Mutating a nanobody against a Knr4/Smi1-like protein

Our starting design is a 119-residue nanobody that sits against a Knr4/Smi1-like domain-containing protein from Bacillota, using all three CDR loops and part of its framework.

The target sequence: MYQQNQSIIYPLPTDTLLQEREVAWRVKLPDDYKGFIKKENGVIPSKRYFHFEHNEKVIDRFLSILAISGEKTEEDYDIGVVSTQLEGRIVFDEDNVGMQLIPIAALFGGDFVCLNYVKETENPSICIWYHEESYELEPAIEFLANNFTEFLAMLQD

The starting nanobody: QVKLQESGGGLVQPGGSLRLSCASSVPVSSFDNVGWYRQAPGKQRELVAGINSGGSTYYADSVKGRFTISRDDAKNTVFLQMNSLTTEDTAVYYCNALRFGSGRIEDYWGQGTQVTVSS

Computed backbone of the complex, before any changes:
């Protein structure tokens, strides 16, 4: 279980804030992810290691959802802030009006775990986004799990 | 420009100890995370130990209890203390640092330092 209370970033997102983000991003956040982030916003998980195919990665921390009130340090881990810093490297189609990849966890080495909305806007899969292989309008991603709950089940000590 | 410089590698007998240093040209407190990676001949580079801005650490199972990562903000250096070394620890060790919040995500790698454990 993810029990690092000292790493949780407050305030926890409200249902109203999450709905505002869904509108802004033009997606539906899955219920399992919303349940997670409303309790463990920006947490450093105790189970951080996962492997897939012939690759292994370690989570630095989950990203947070904040109502951006000018707090400097905590804003560095905000999904909106990180998404802006990645810019077109998380965009497949610049004419798309909604988010296609939403980063939700930072990994050691600079890669991110993302909600993947490329196929649909309501039931995203989970993928890894590769920092060094991604270019403007050419994100490099790899499938991890069908949903957020399955991704969490991949995490080990 | 940010530069990372590894040092402290060398030849050591099994059971010995080494302390690797990753000196930074900027405050290490400005990094969101720092990781020590190693790459043995014919193998993929692997994360051995990591430390983030909050001080939380990670260790690969193969090194738990033997290696310790630490950060010294006054010296702008991240250390890897390696105890009870075995021949399986022979590799080039690299320091990696990640920084958010400067307008883009930045990652930096050092040049590597060789660790050789042999009798």
């Amino acid at each position: 279980m993810y029990q690092q209370n000292q790493s949780i970033i407050y305030p926890l997102p409200t249902d109203t804030l999450l709905q505002e983000r869904e509108v802004a991003w033009r997606v539906k956040l899955p219920d399992d992810y919303k349940g997670f982030i409303k309790k463990e916003n920006g947490v450093i998980p105790s189970k951080r290691y996962f492997h897939f195919e012939h690759n292994e990665k370690v989570i630095d921390r989950f990203l947070s959802i904040l109502a951006i009130s000018g707090e400097k340090t905590e804003e560095d881990y905000d999904i909106g802030v990180v998404s802006t810093q990645l810019e077109g490297r998380i965009v497949f189609d610049e004419d798309n009006v909604g988010m296609q990849l939403i980063p939700i966890a930072a990994l050691f080495g600079g890669d991110f775990v993302c909600l993947n909305y490329v196929k649909e806007t309501e039931n995203p899969s989970i993928c890894i986004w590769y920092h060094e292989e991604s270019y403007e309008l050419e994100p490099a991603i790899e499938f991890l799990a069908n949903n957020f709950t399955e991704f969490l089940a991949m995490l080990q000590d | 420009q940010v530069k990372l410089q590894e040092s402290g590698g060398g030849l050591v007998q099994p059971g010995g100890s080494l302390r690797l240093s990753c000196a930074s040209s900027v405050p290490v407190s400005s990094f969101d995370n720092v990781g020590w990676y190693r790459q043995a001949p014919g193998k993929q580079r692997e994360l051995v130990a990591g430390i983030n801005s909050g001080g939380s650490t990670y260790y690969a199972d193969s090194v738990k209890g033997r290696f310790t990562i630490s950060r010294d903000d006054a010296k702008n250096t991240v250390f890897l203390q390696m105890n009870s070394l075995t021949t399986e620890d022979t590799a080039v060790y690299y320091c990696n640092a990640l920084r958010f919040g400067s307008g883009r995500i930045e990652d930096y790698w050092g040049q590597g330092t060789q660790v050789t454990v042999s009798s």

Residues are numbered sequentially along each chain, without an antibody scheme. Every structure here is predicted, and every effect on binding is computed from those models rather than measured.

In CDR1, D32 lies near target D76, while N33 hydrogen-bonds to target D60 and rests on F108. CDR2 also reaches target D60, and framework L47 covers target V58 and F108. CDR3 sets F100 and I105 against target F112, with R104 near target R89 and D107 near target H131 and E132.

What does I51->V do in the binder's CDR2? It is predicted to diminish binding. The isoleucine only grazes target F108, and the valine mutant cannot be placed reliably, so the contacts leave the loss unexplained.

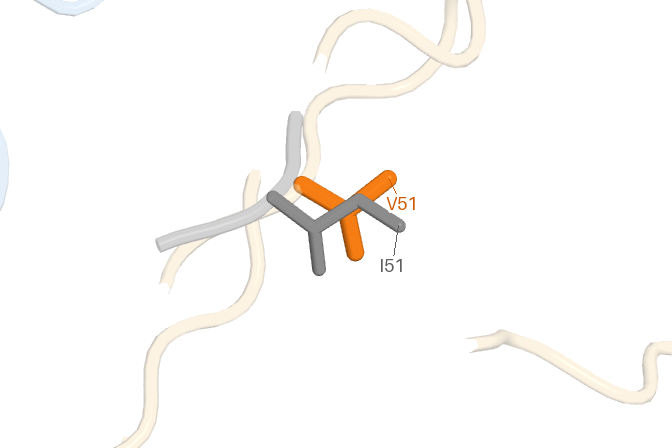
I51->V, with no target residue near enough to draw; close-ups show old side chains in gray, new ones in orange and target residues in blue. In every panel, a dashed line is a polar contact in that particular model; the text follows the consensus of the predictions, so the two can differ.

How about N33->D in CDR1? This mutant scores below the starting design. The asparagine hydrogen-bonds to target D60, whereas the aspartate version has no dependable pose. Placing one carboxylate against another probably turns attraction into repulsion.

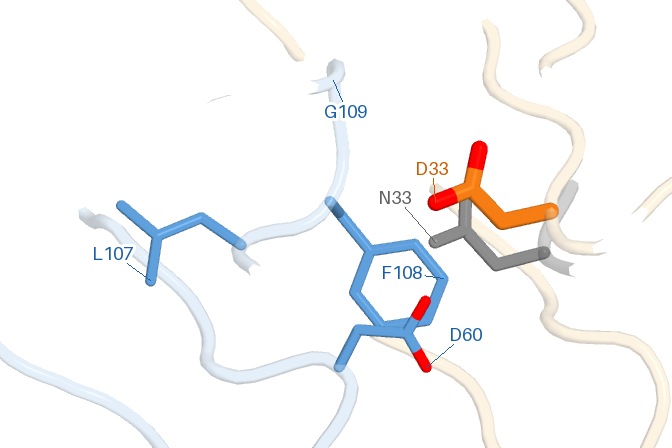
N33->D beside target D60, L107, F108 and G109.

What happens with D32->N/N33->Q/E106->Y, spanning CDR1 and CDR3? The modelled interface improves, and this mutant becomes the incumbent, the design that further mutations build on. Where D32 faced the like charge of target D76, N32 hydrogen-bonds to it, and its backbone bonds to target Y77. Q33 keeps hold of target D60 and reaches the backbone of L107 and G109. Neither residue at binder position 106 makes a lasting contact. Elsewhere, R104 gains a backbone bond to target Q85, and Y37 loses its bond to target G109. Charge relief is a plausible cause, but the three mutations are not separated here.

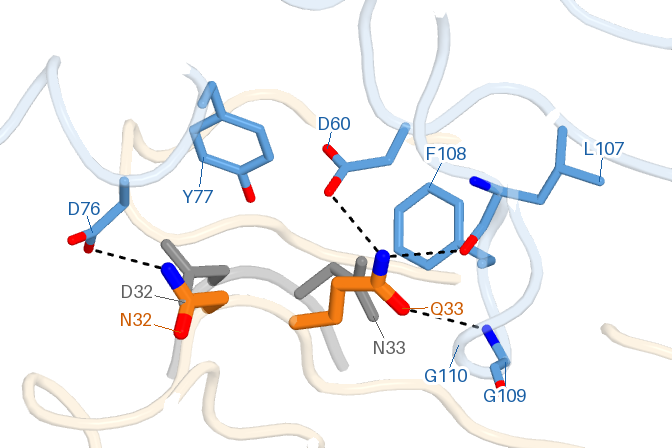
N33->Q and D32->N among target residues including D60, D76, Y77 and F108.

And G50->L, in CDR2? It is expected to hurt badly. The glycine just brushes target F108, and with leucine no convincing complex emerges. There may be no room for a side chain.

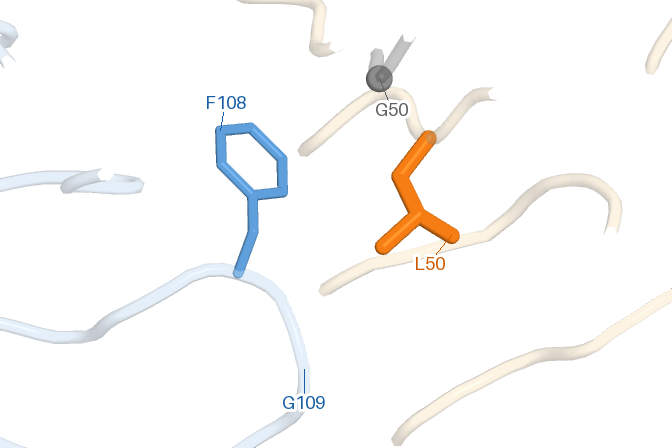
G50->L with target F108 and G109.

Does G50->S behave differently? It too scores far below the incumbent, with its placement uncertain. Since even a small polar group is costly near target F108, the site may need glycine's minimal size or backbone freedom.

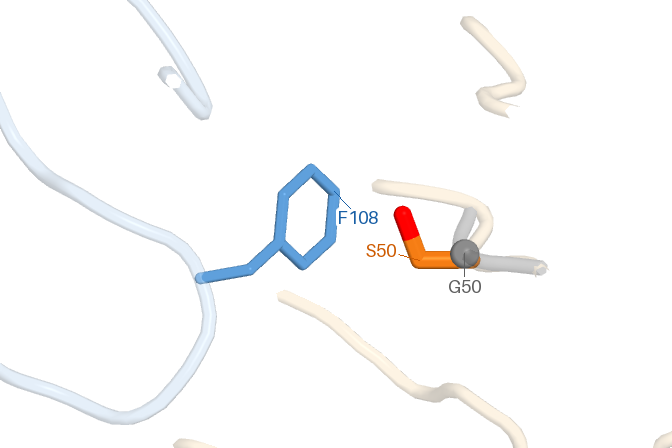
G50->S laid onto the earlier design's pose, beside target F108.

What if Q33->N restores the original residue in CDR1? The reversal is predicted to boost binding, and it is kept. N33 gives up glutamine's bonds to the target backbone but retains D60 and F108, while binder Y37 recovers its bond to target G109. The shorter amide apparently fits better, so the earlier gain belongs to D32->N, E106->Y or both.

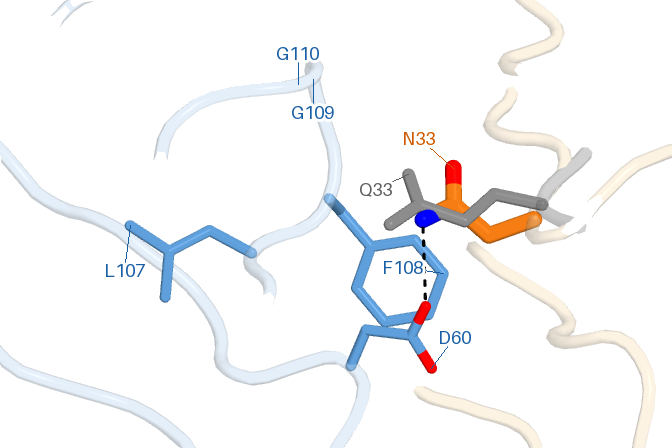
Q33->N with target D60 and the stretch from L107 to G110.

How does CDR3 take G101->L? The modelled interface deteriorates sharply. Glycine and leucine both merely skim target Q85, so the contacts offer no reason; perhaps the loop needs glycine's flexibility.

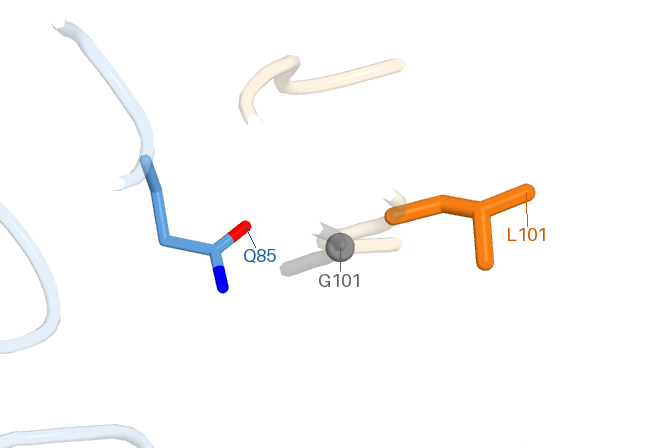
G101->L next to target Q85.

What follows from reversing a CDR3 charge with R104->D? It is expected to help greatly, and gives us a new incumbent. The arginine hardly engaged target Q85. The aspartate forms a salt bridge with target R89, and its backbone hydrogen-bonds to Q85. Offering that helical arginine an opposite charge likely anchors the loop.

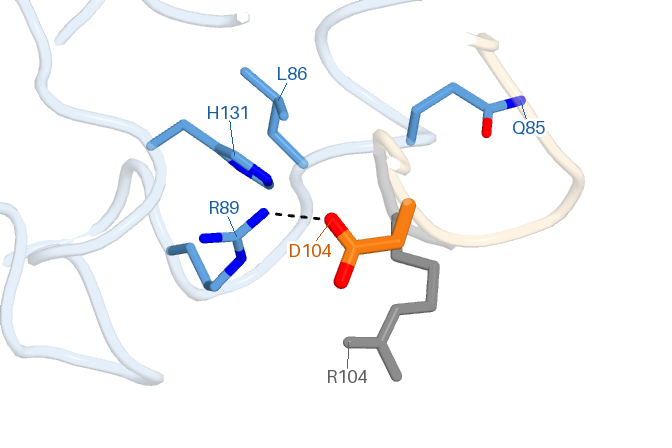
R104->D with target Q85, L86, R89 and H131.

Where does N32->D/V34->M/L98->F leave us? It lands far below the incumbent, with no trustworthy pose. Beforehand, N32 bonded to target D76 and Y77, V34 lightly touched target F108, and L98 lay against target G109 and G110. Renewed repulsion or added bulk could be responsible, but we cannot single out one mutation.

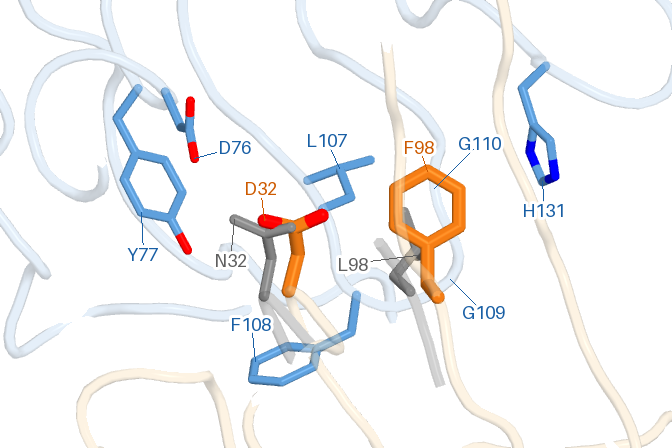
L98->F and N32->D with target residues including D76, Y77, G109 and G110.

What about D107->N, in CDR3? This mutant scores above the incumbent and replaces it. The aspartate bonded to target H131 but sat near the negative E132. Asparagine hydrogen-bonds to E132 and to the target backbone at G109, while resting on H131. Binder Y37 and N96 also gain bonds to the target backbone, at F108 and G109 respectively. An amide can donate hydrogen bonds where a carboxylate cannot, which probably suits this spot.

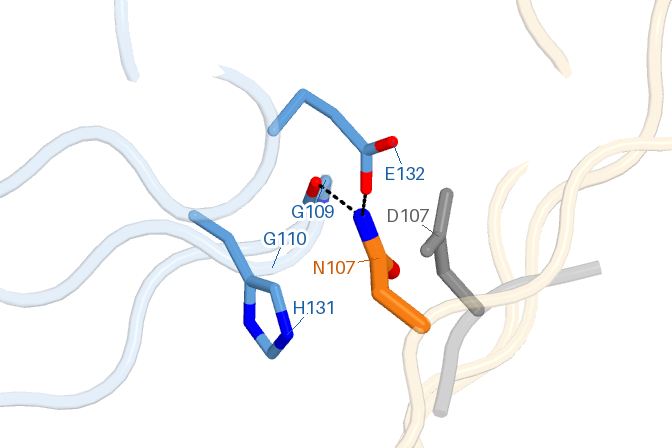
D107->N with target G109, G110, H131 and E132.

How does N107->E fare at the same position? Predicted binding diminishes steeply. Glutamate bonds to target H131 but returns a negative charge to the vicinity of E132, and the new bonds from binder Y37 and N96 disappear. That supports the idea that an acid is unwelcome here.

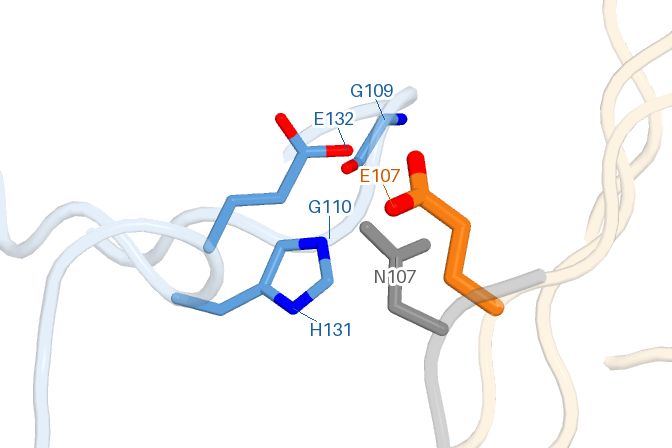
N107->E with target G109, G110, H131 and E132.

What if three neighbours change together, as I105->Q/Y106->N/N107->Y? The modelled interface deteriorates. I105 nestled among target V82, Q85, L86, F112 and H131, whereas Q105 holds nothing steadily. N106 gains a bond to target R89, but Y107 lies on target H131 and E132 without asparagine's hydrogen bonds. Binder N32 and N96 lose bonds too. Giving up the hydrophobic anchor may matter, though its share is not isolated.

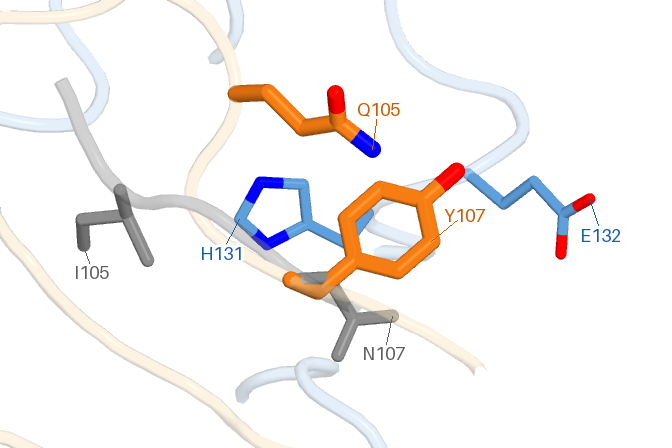
I105->Q and N107->Y with target H131 and E132, the old binder laid onto the new pose.

Does the added methyl of G103->A matter in CDR3? Predicted binding is essentially unchanged, and the incumbent stays. Either residue only brushes target Q85, and the loss of binder N32's packing against target Y77 carries no evident cost.

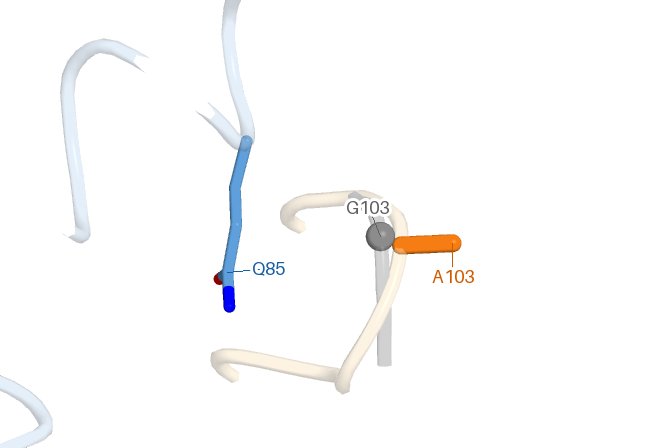
G103->A next to target Q85.

Back in CDR1, what does N33->E bring? It is expected to hurt severely. Asparagine engaged target D60 and F108, while the glutamate mutant finds no reliable placement. Both acids have now lost here, consistent with repulsion from D60.

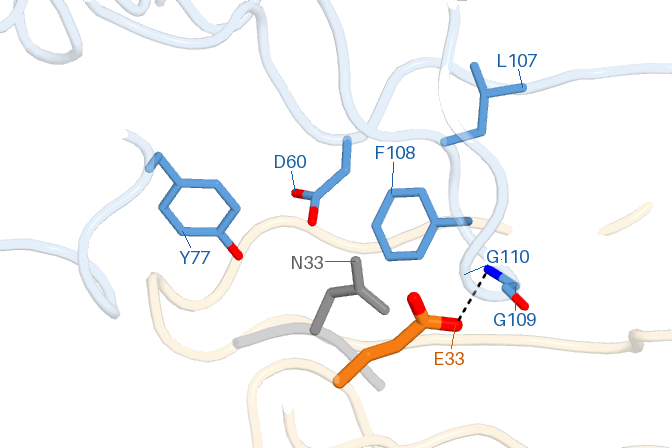
N33->E among target residues including D60, Y77 and F108.

How does an aromatic ring do in CDR2, with G50->Y? It scores far below the incumbent. A ring might in principle stack on target F108, which glycine scarcely reaches, but no credible complex is predicted. Small, aliphatic and aromatic replacements all suggest a need for glycine itself.

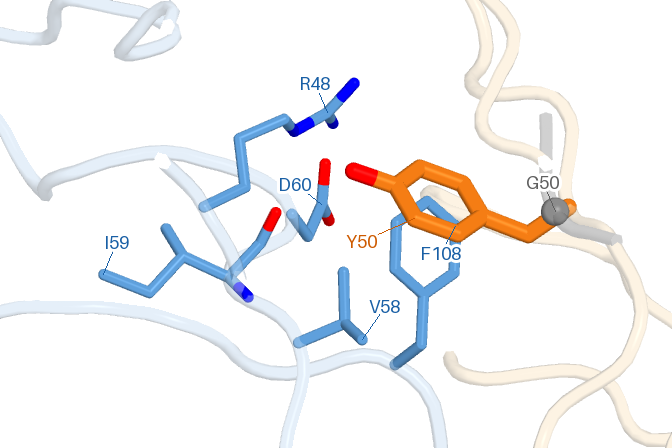
G50->Y laid onto the earlier design's pose, with target R48, V58, I59, D60 and F108.

And a ring in CDR3, with N107->F? The modelled interface deteriorates markedly. Phenylalanine lies against target G109, H131 and E132 but cannot make the amide's hydrogen bonds. Binder Y37 also loses its bond to target F108, and N96 its hold on target G109. Packing seems a poor substitute for that polar network.

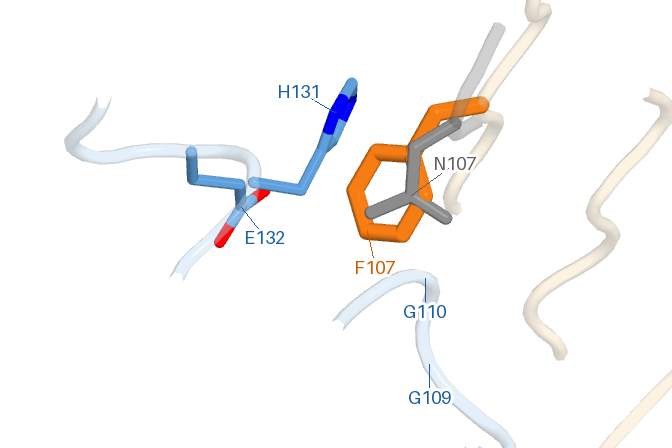
N107->F with target G109, G110, H131 and E132.

The best design overall is therefore D32->N/R104->D/E106->Y/D107->N, which scores far above the start and has a confidently predicted interface.

Its sequence: QVKLQESGGGLVQPGGSLRLSCASSVPVSSFNNVGWYRQAPGKQRELVAGINSGGSTYYADSVKGRFTISRDDAKNTVFLQMNSLTTEDTAVYYCNALRFGSGDIYNYWGQGTQVTVSS

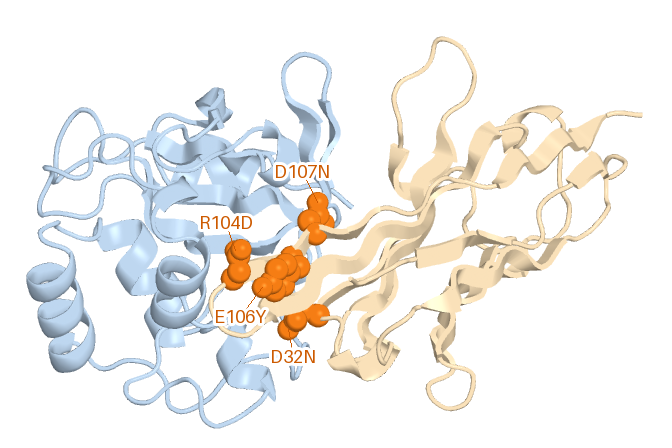
The whole final complex, with the target pale blue, the binder pale orange and side chains that differ from the start as orange spheres.

So what does this target want from a binder? The predictions favor neutral amides opposite its acids: binder N32 at target D76, N33 at target D60 and N107 at target E132. Opposite target R89 they favor an acid, D104. Hydrophobic contact comes from binder F100 and I105 around target V82 and F112, and from L47 on target V58 and F108, while binder Y37 and N96 hydrogen-bond to the backbone of the target's F108 and G109 loop. None of those five binder residues was mutated alone, and Y106 has no demonstrated role.

The predictions also favor keeping binder G50, I51 and G101, although these hardly contact the target. They argue against acids at binder positions 33 and 107, and probably 32, and against trading the hydrogen bonds of N107 for an aromatic ring.